The starting design is a 90-residue helical minibinder against Ubiquitin-like protein 5.

Target: MGKAGDQRFWLECSLAMPMIEVTVNDRLGKKVRIKCNPTDTIGDLKKLIAAQTGTRFEKIVLKKWYTIYKDHITLQDYEVHDGFNFELYYQ

Starting design: SNEIDILIEQIREIFEEIDNLLEEHKHLREIEEVRMIRNWIKDIRKILEEIKIRAKEEPELRDSIIENLREKRENAIKSLRRIRKIIAAQ

The predicted pose of the binder on its target:
Amino acid sequence: MGKAGDQRFWLECSLAMPMIEVTVNDRLGKKVRIKCNPTDTIGDLKKLIAAQTGTRFEKIVLKKWYTIYKDHITLQDYEVHDGFNFELYYQ
Amino acid sequence: SNEIDILIEQIREIFEEIDNLLEEHKHLREIEEVRMIRNWIKDIRKILEEIKIRAKEEPELRDSIIENLREKRENAIKSLRRIRKIIAAQ
């Protein structure tokens, strides 16, 4: 009850969220580590990956098993945590 | 390498079992999760062929390839378990 109405609590939770590190592996299993914020979208993460790998972010598809991650959803909404691994595909 | 070949064959055998189950239960192919698993299997079959070629060309990638194949085997097992659970719920 008090948590829902406490604007300071909500603000402090946003400000206190530490950066996380995810891994992204290509089709052969070669891994790249990316520091990012839980509030980043998948689209934001693709831009970070593109910068590090020298690829175009529009070509990147992020998967895990049969799940395809959508650009406009945040990492925290997908419950992505520190140490999470994505599979990197190109289109 | 021998371990890479073994892992590839294990993954293919699991995929064959899934194919056999879905041939017996063709109506399940219309389920979205089953479609997603089938698409994943199609993608992995192509990757397995690429891995056979690249493992010969780049022996320095052996450990990353093995780790990758073990993860794919785990997901193949999960896929088979998921298909069996869907069948049991019919």
């Amino acid at each position: 009850m008090g948590k829902a109405g406490d604007q300071r609590f909500w603000l402090e939770c946003s400000l206190a969220m530490p950066m996380i590190e995810v891994t992204v592996n290509d089709r052969l299993g070669k891994k790249v580590r990316i520091k990012c914020n839980p509030t980043d979208t998948i689209g934001d993460l693709k831009k970070l990956i593109a910068a590090q790998t020298g690829t175009r972010f529009e070509k990147i598809v992020l998967k895990k098993w049969y799940t395809i991650y959508k650009d406009h959803i945040t990492l925290q909404d997908y419950e992505v945590h520190d140490g999470f691994n994505f599979e990197l595909y190109y289109q | 390498s021998n371990e890479i070949d073994i892992l590839i064959e294990q993954i293919r055998e699991i995929f064959e079992e899934i194919d056999n189950l879905l041939e017996e239960h063709k109506h399940l192919r219309e389920i979205e999760e089953v479609r997603m698993i089938r698409n994943w299997i199609k993608d992995i079959r192509k990757i397995l062929e690429e891995i056979k070629i690249r493992a010969k060309e780049e022996p320095e990638l052996r450990d990353s390839i093995i780790e990758n194949l073990r993860e794919k085997r785990e997901n193949a097992i999960k896929s088979l378990r998921r298909i069996r659970k869907i069948i049991a719920a019919q």

Binder helices 3 and 4 lie across the target's strands and two of its loops. Binder E33, M36, I37, W40, N75, K78 and S79 gather around target W65 and Y66, while I47, E50, R54 and N68 meet the loop from target R27 to G29. Binder D43 forms a salt bridge with target K63. All structures and binding changes here are computed, and none has been checked by measurement. Replacements are always in the binder, and the starting design is the first running best.

Binder W40 rests against target W65 and Y66. What is the predicted consequence of W40→M for binding?

Result: Greatly reduced binding. Methionine keeps target W65 but loses Y66, and new polar contacts along helix 4 do not compensate. The broad tryptophan ring probably suits this aromatic pair better than a flexible chain.

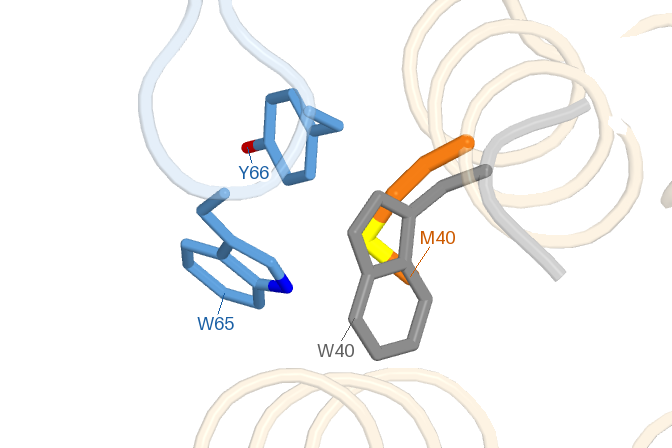
W40→M beside target W65 and Y66, with the old side chain gray, the new one orange and target residues blue. These views use one predicted model apiece and draw its polar contacts as dashes; some don't hold up in repeat predictions, and the text doesn't count them.

Binder R54 lies against target L28, E67 grazes target K31, and E71 sits near the like-charged target E87. Is predicted binding better after R54→D/E67→N/E71→D, or not?

Result: Not better; about the same. D54 gains a salt bridge with target R27, N67 has no steady contact, and D71 remains near target E87. Small gains and losses may cancel.

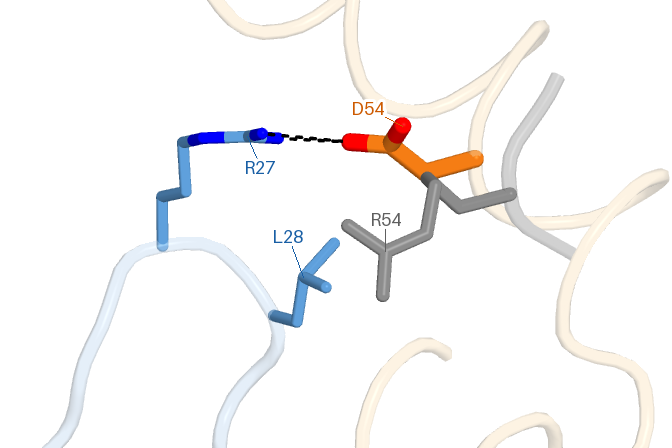
R54→D with target R27 and L28.

Binder M36 touches target Y66, E50 pairs with target R27, and S64 brushes target L28 to K30. How does modelled binding shift, if at all, with M36→S/E50→Q/S64→V?

Result: It shifts far downward, and the binder cannot be placed reliably. Losing a hydrophobic side chain and a charge could both matter, but the replacements cannot be judged separately.

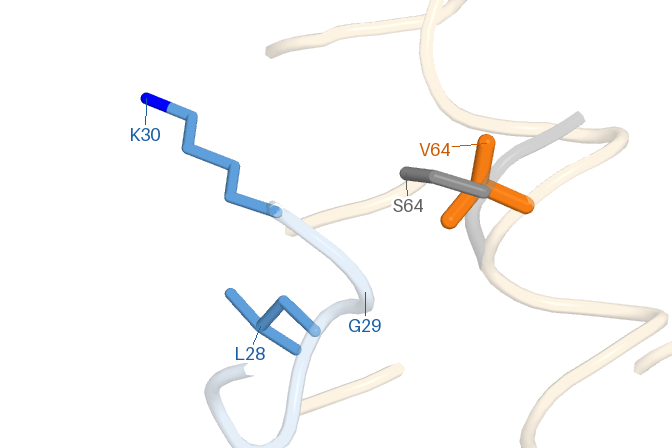
S64→V with target L28, G29 and K30.

Binder L61 only skims target L28. Is predicted binding preserved, improved or reduced following L61→V?

Result: Reduced. Valine meets target K30, and helix 4 gains polar contacts, but binder W40 loses target Y66, I47 loses target Y89, and N68 loses its hydrogen bond to the target R27 backbone. The shorter, branched side chain may reseat the binder.

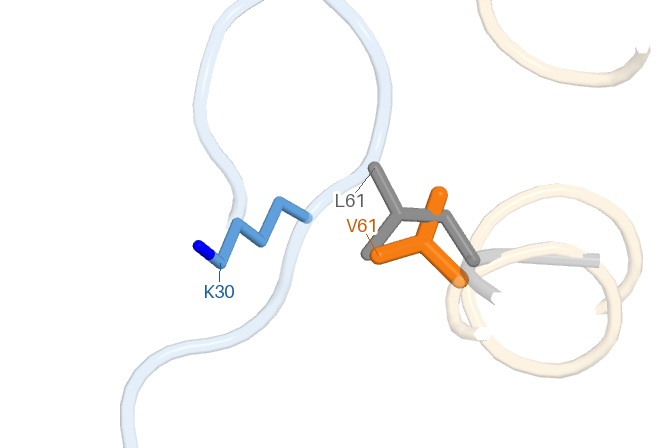
L61→V near target K30, with the old binder laid onto the new pose.

Binder M36 contacts target Y66, R54 contacts target L28, and N68 hydrogen-bonds to the target R27 backbone. Is M36→G/R54→N/N68→L predicted to bind more strongly or more weakly?

Result: Much more weakly. G36 hardly reaches target Y66, L68 keeps its packing without the hydrogen bond, and binder N75 loses its backbone hydrogen bond to target W65. N54 still touches target L28. Glycine may also loosen the helix, though no single cause is isolated.

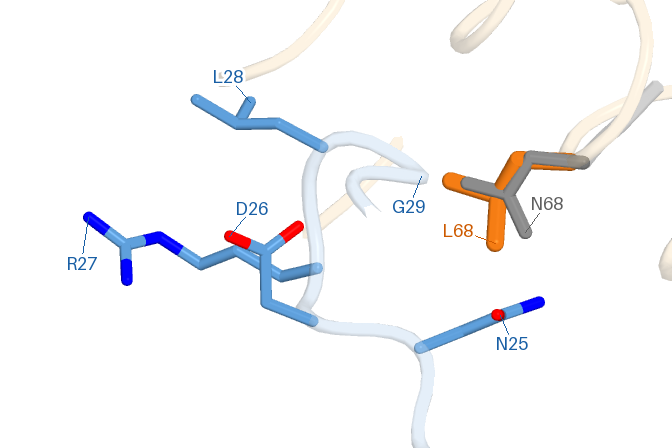
N68→L with target N25 through G29.

Binder M36 leans on target Y66. What does M36→L alone do to computed binding?

Result: It leaves binding essentially unaltered. Leucine makes the same contact, suggesting that a similarly sized hydrophobic side chain serves equally well.

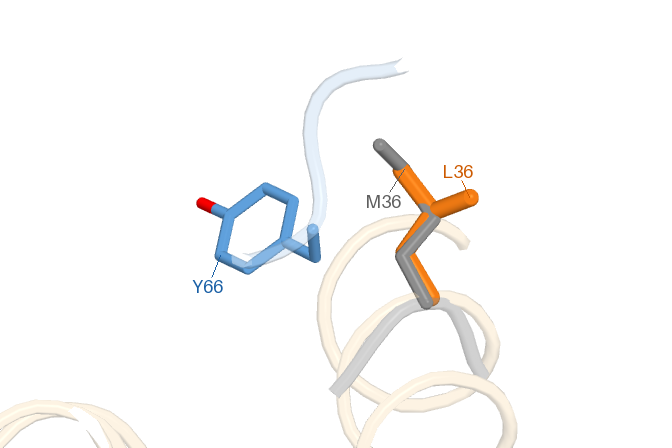
M36→L with target Y66.

Binder E50 forms a salt bridge with target R27. Does E50→K improve predicted binding?

Result: No, it is far worse, and no dependable binding arrangement emerges. A positive charge placed beside target R27 is likely to be repelled.

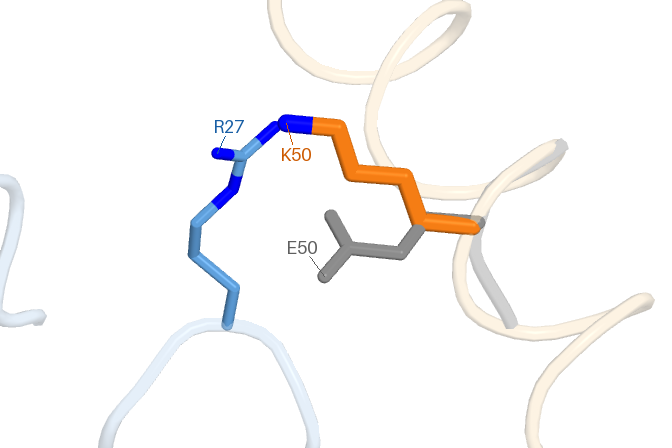
E50→K near target R27, with the variant laid onto the earlier design's pose.

Binder K78 lies along target W65. Which way, if any, does K78→R move modelled binding?

Result: It hardly moves. Arginine keeps the contact, probably because both side chains can lay a hydrocarbon stem against the ring.

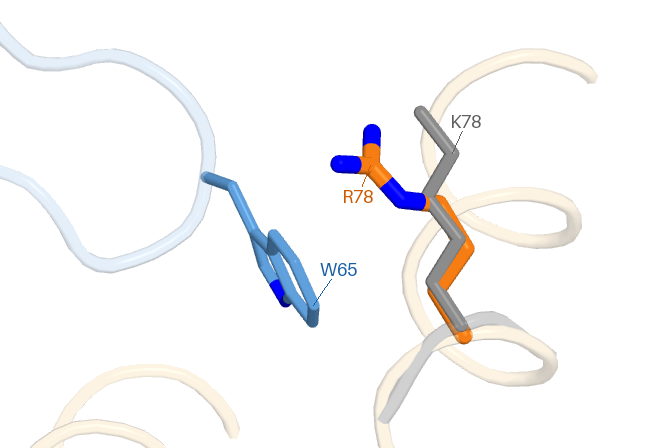
K78→R with target W65.

Binder E33 hydrogen-bonds to target Y66, E50 pairs with target R27, and I51 lightly touches target R27 and L28. Does predicted binding hold, rise or fall following E33→K/E50→D/I51→L?

Result: It falls sharply, leaving the binder's position uncertain. Reversing the charge at 33 or shortening the acid at 50 could contribute. Keeping position 50 negative is not enough in this combination.

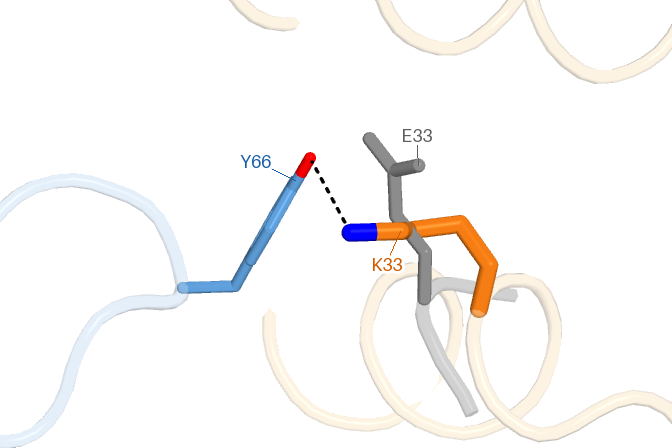
E33→K with target Y66.

Binder K72 is just within reach of target R27. Which word fits the predicted binding of K72→D: stronger or weaker?

Result: Stronger, and this design becomes the running best. D72 forms a salt bridge with target R27, plausibly turning repulsion into attraction. Binder E50 gives up its own bridge, and N68 loses contacts with that loop. Meanwhile, S64 gains a hydrogen bond to the target G29 backbone, E67 pairs with target K31, and D43 touches target Y89.

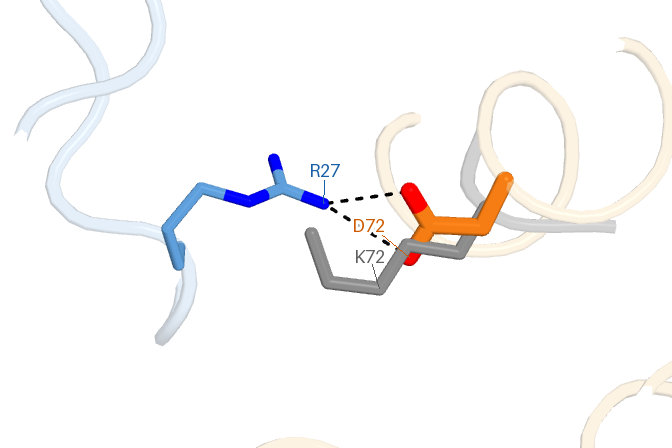
K72→D with target R27.

With D72 carried forward, binder W40 still rests against target W65 and Y66. How is W40→L expected to affect binding?

Result: Binding is greatly reduced. Leucine touches both residues and target Y89 too, so the contacts alone do not explain the drop. As with methionine, the missing aromatic surface is a likely cause.

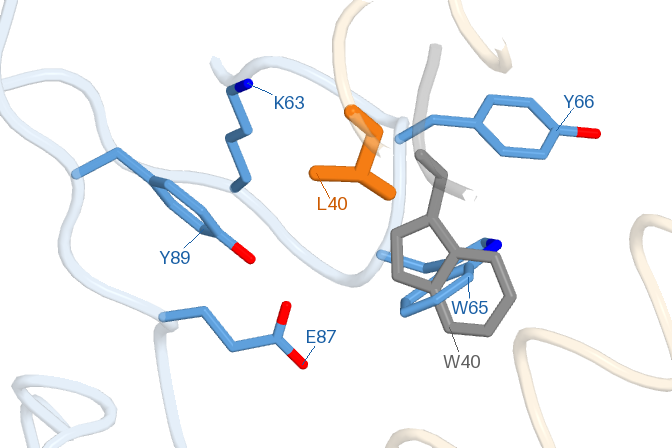
W40→L with target K63, W65, Y66, E87 and Y89.

Binder I51 makes only glancing contact with target R27 and L28. Is computed binding better after I51→Y, or not?

Result: Not. It is worse. Tyrosine merely grazes target R27, so its bulk adds no useful packing and may fit poorly here.

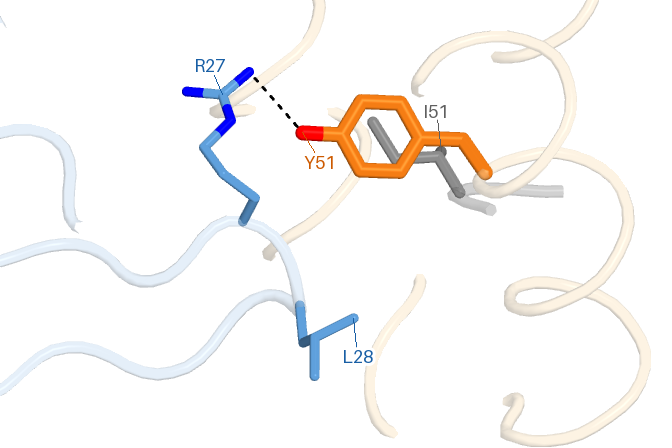
I51→Y with target R27 and L28.

Binder K78 still lies along target W65. Does predicted binding shift with K78→L?

Result: It does not shift appreciably. Leucine keeps the contact, as arginine does, suggesting that packing matters more here than charge.

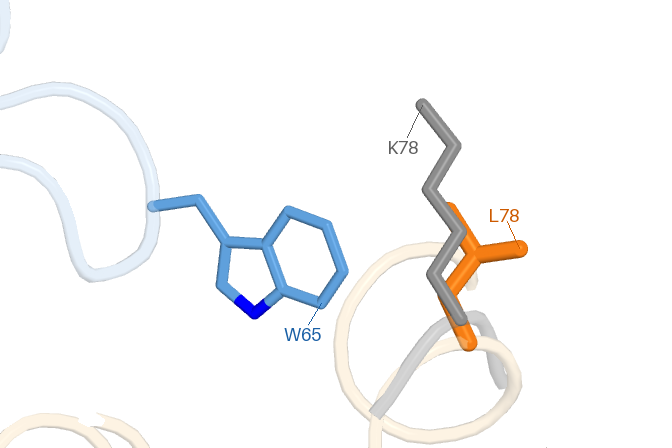
K78→L with target W65.

Binder D43 pairs with target K63 and touches target Y89, D72 pairs with target R27, and N75 has a backbone hydrogen bond to target W65. Is modelled binding preserved, improved or reduced following D43→N/D72→Q/N75→V?

Result: Severely reduced, with no trustworthy placement on the target. Neutralising the acids probably costs their salt bridges, and valine is less suited to a helix, but their shares are unknown.

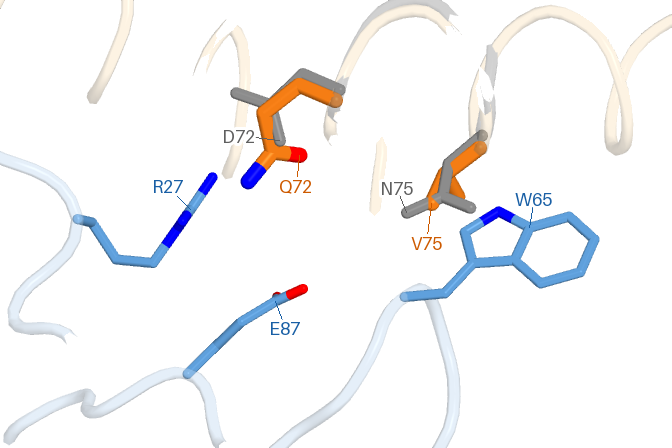
N75→V and D72→Q with target R27, W65 and E87, the variant laid onto the earlier design's pose.

Binder I44 brushes target R27 and Y89, I65 brushes target L28 and G29, and K78 contacts target W65. Is predicted binding stronger or weaker with I44→T/I65→L/K78→R?

Result: Stronger, and all three replacements join the running best. T44 hydrogen-bonds to target R27, L65 settles against target L28 and G29, and R78 stays on target W65. Binder R54 gains a hydrogen bond to the target L28 backbone, while I47 loses target Y89. Since K78→R alone made little difference earlier, the gain probably involves position 44, 65 or both.

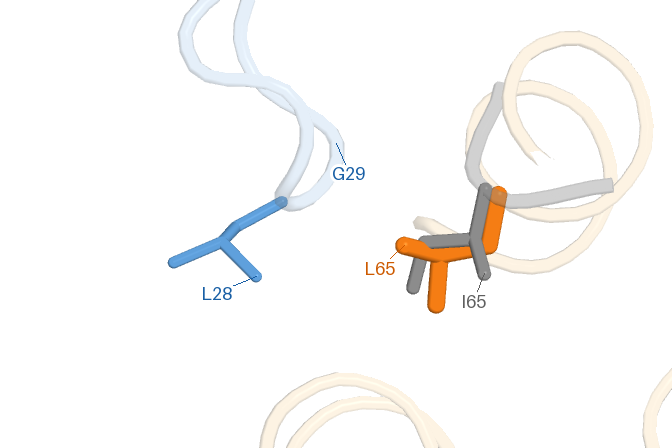
I65→L with target L28 and G29.

Binder R29 and E30, in helix 2, have no lasting target contact, while S64 hydrogen-bonds to the target G29 backbone. What is the predicted effect of R29→S/E30→K/S64→N on binding?

Result: Binding is about unaltered, and the running best stands. Binder positions 29 and 30 remain uninvolved. N64 keeps the hydrogen bond and also touches target K31, so either small polar residue seems to serve.

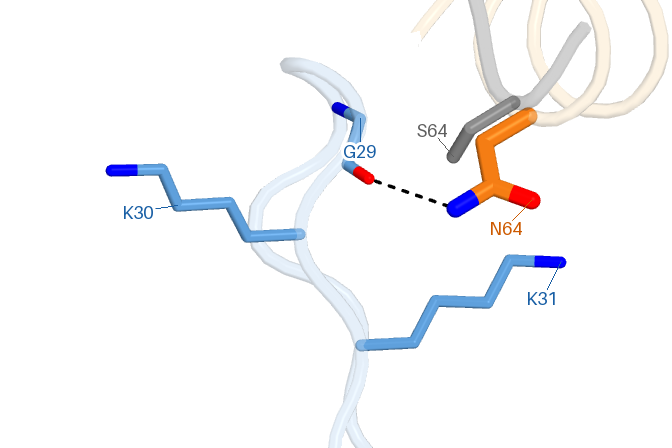
S64→N with target G29, K30 and K31.

Binder I47 sits against target R27. Is predicted binding any better after I47→Q?

Result: No, it is worse. Glutamine keeps the contact and adds a hydrogen bond to target R27, which may not repay the loss of hydrophobic surface against the arginine's stem.

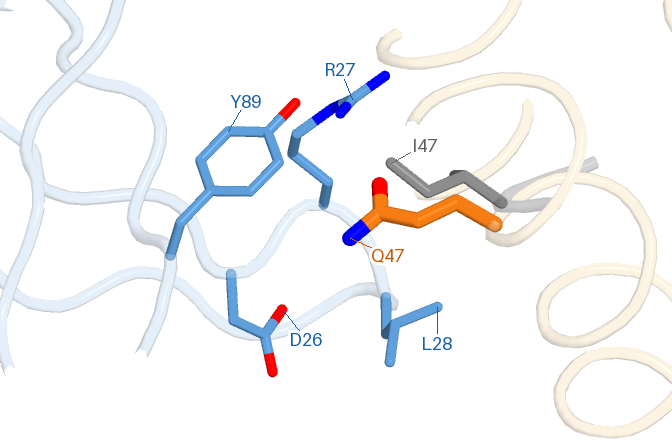
I47→Q with target D26, R27, L28 and Y89.

The best design overall carries I44→T/I65→L/K72→D/K78→R. It is predicted to bind far better than the starting design, with a confidently modelled interface.

Final design: SNEIDILIEQIREIFEEIDNLLEEHKHLREIEEVRMIRNWIKDTRKILEEIKIRAKEEPELRDSLIENLREDRENAIRSLRRIRKIIAAQ

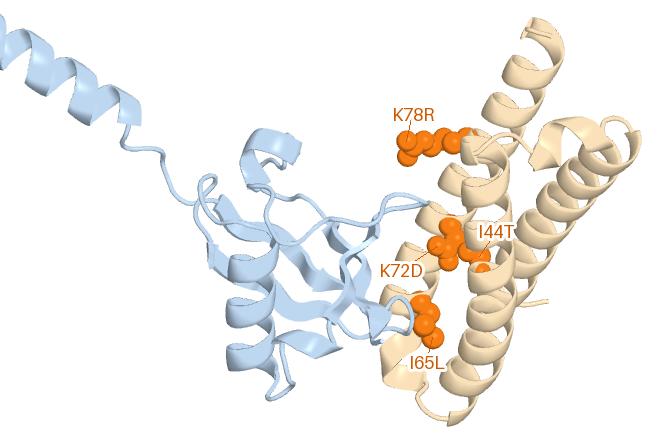
The final complex, with the target pale blue, the binder pale orange and side chains that differ from the start as orange spheres.

The predictions favor a binder that covers both target loops. Target W65 and Y66 call for tryptophan at binder position 40 and a sizeable hydrophobic residue at 36, supported by E33, I37, N75 and S79. Position 78 accepts lysine, arginine or leucine.

Around target R27, the favored arrangement is an acid at binder position 72 and hydrophobic I47, with hydrogen bonds from T44 and N68. Binder L61, L65 and a small polar residue at 64 follow the rest of that loop. Binder acids D43, E58, E67 and E71 pair with target K63, K30, K31 and K64, respectively, although their individual contributions are untested.

The predictions argue against lysine at binder positions 50 or 72, a smaller nonaromatic residue at 40, glutamine at 47, tyrosine at 51 and valine at 61. An added contact does not by itself mean stronger predicted binding.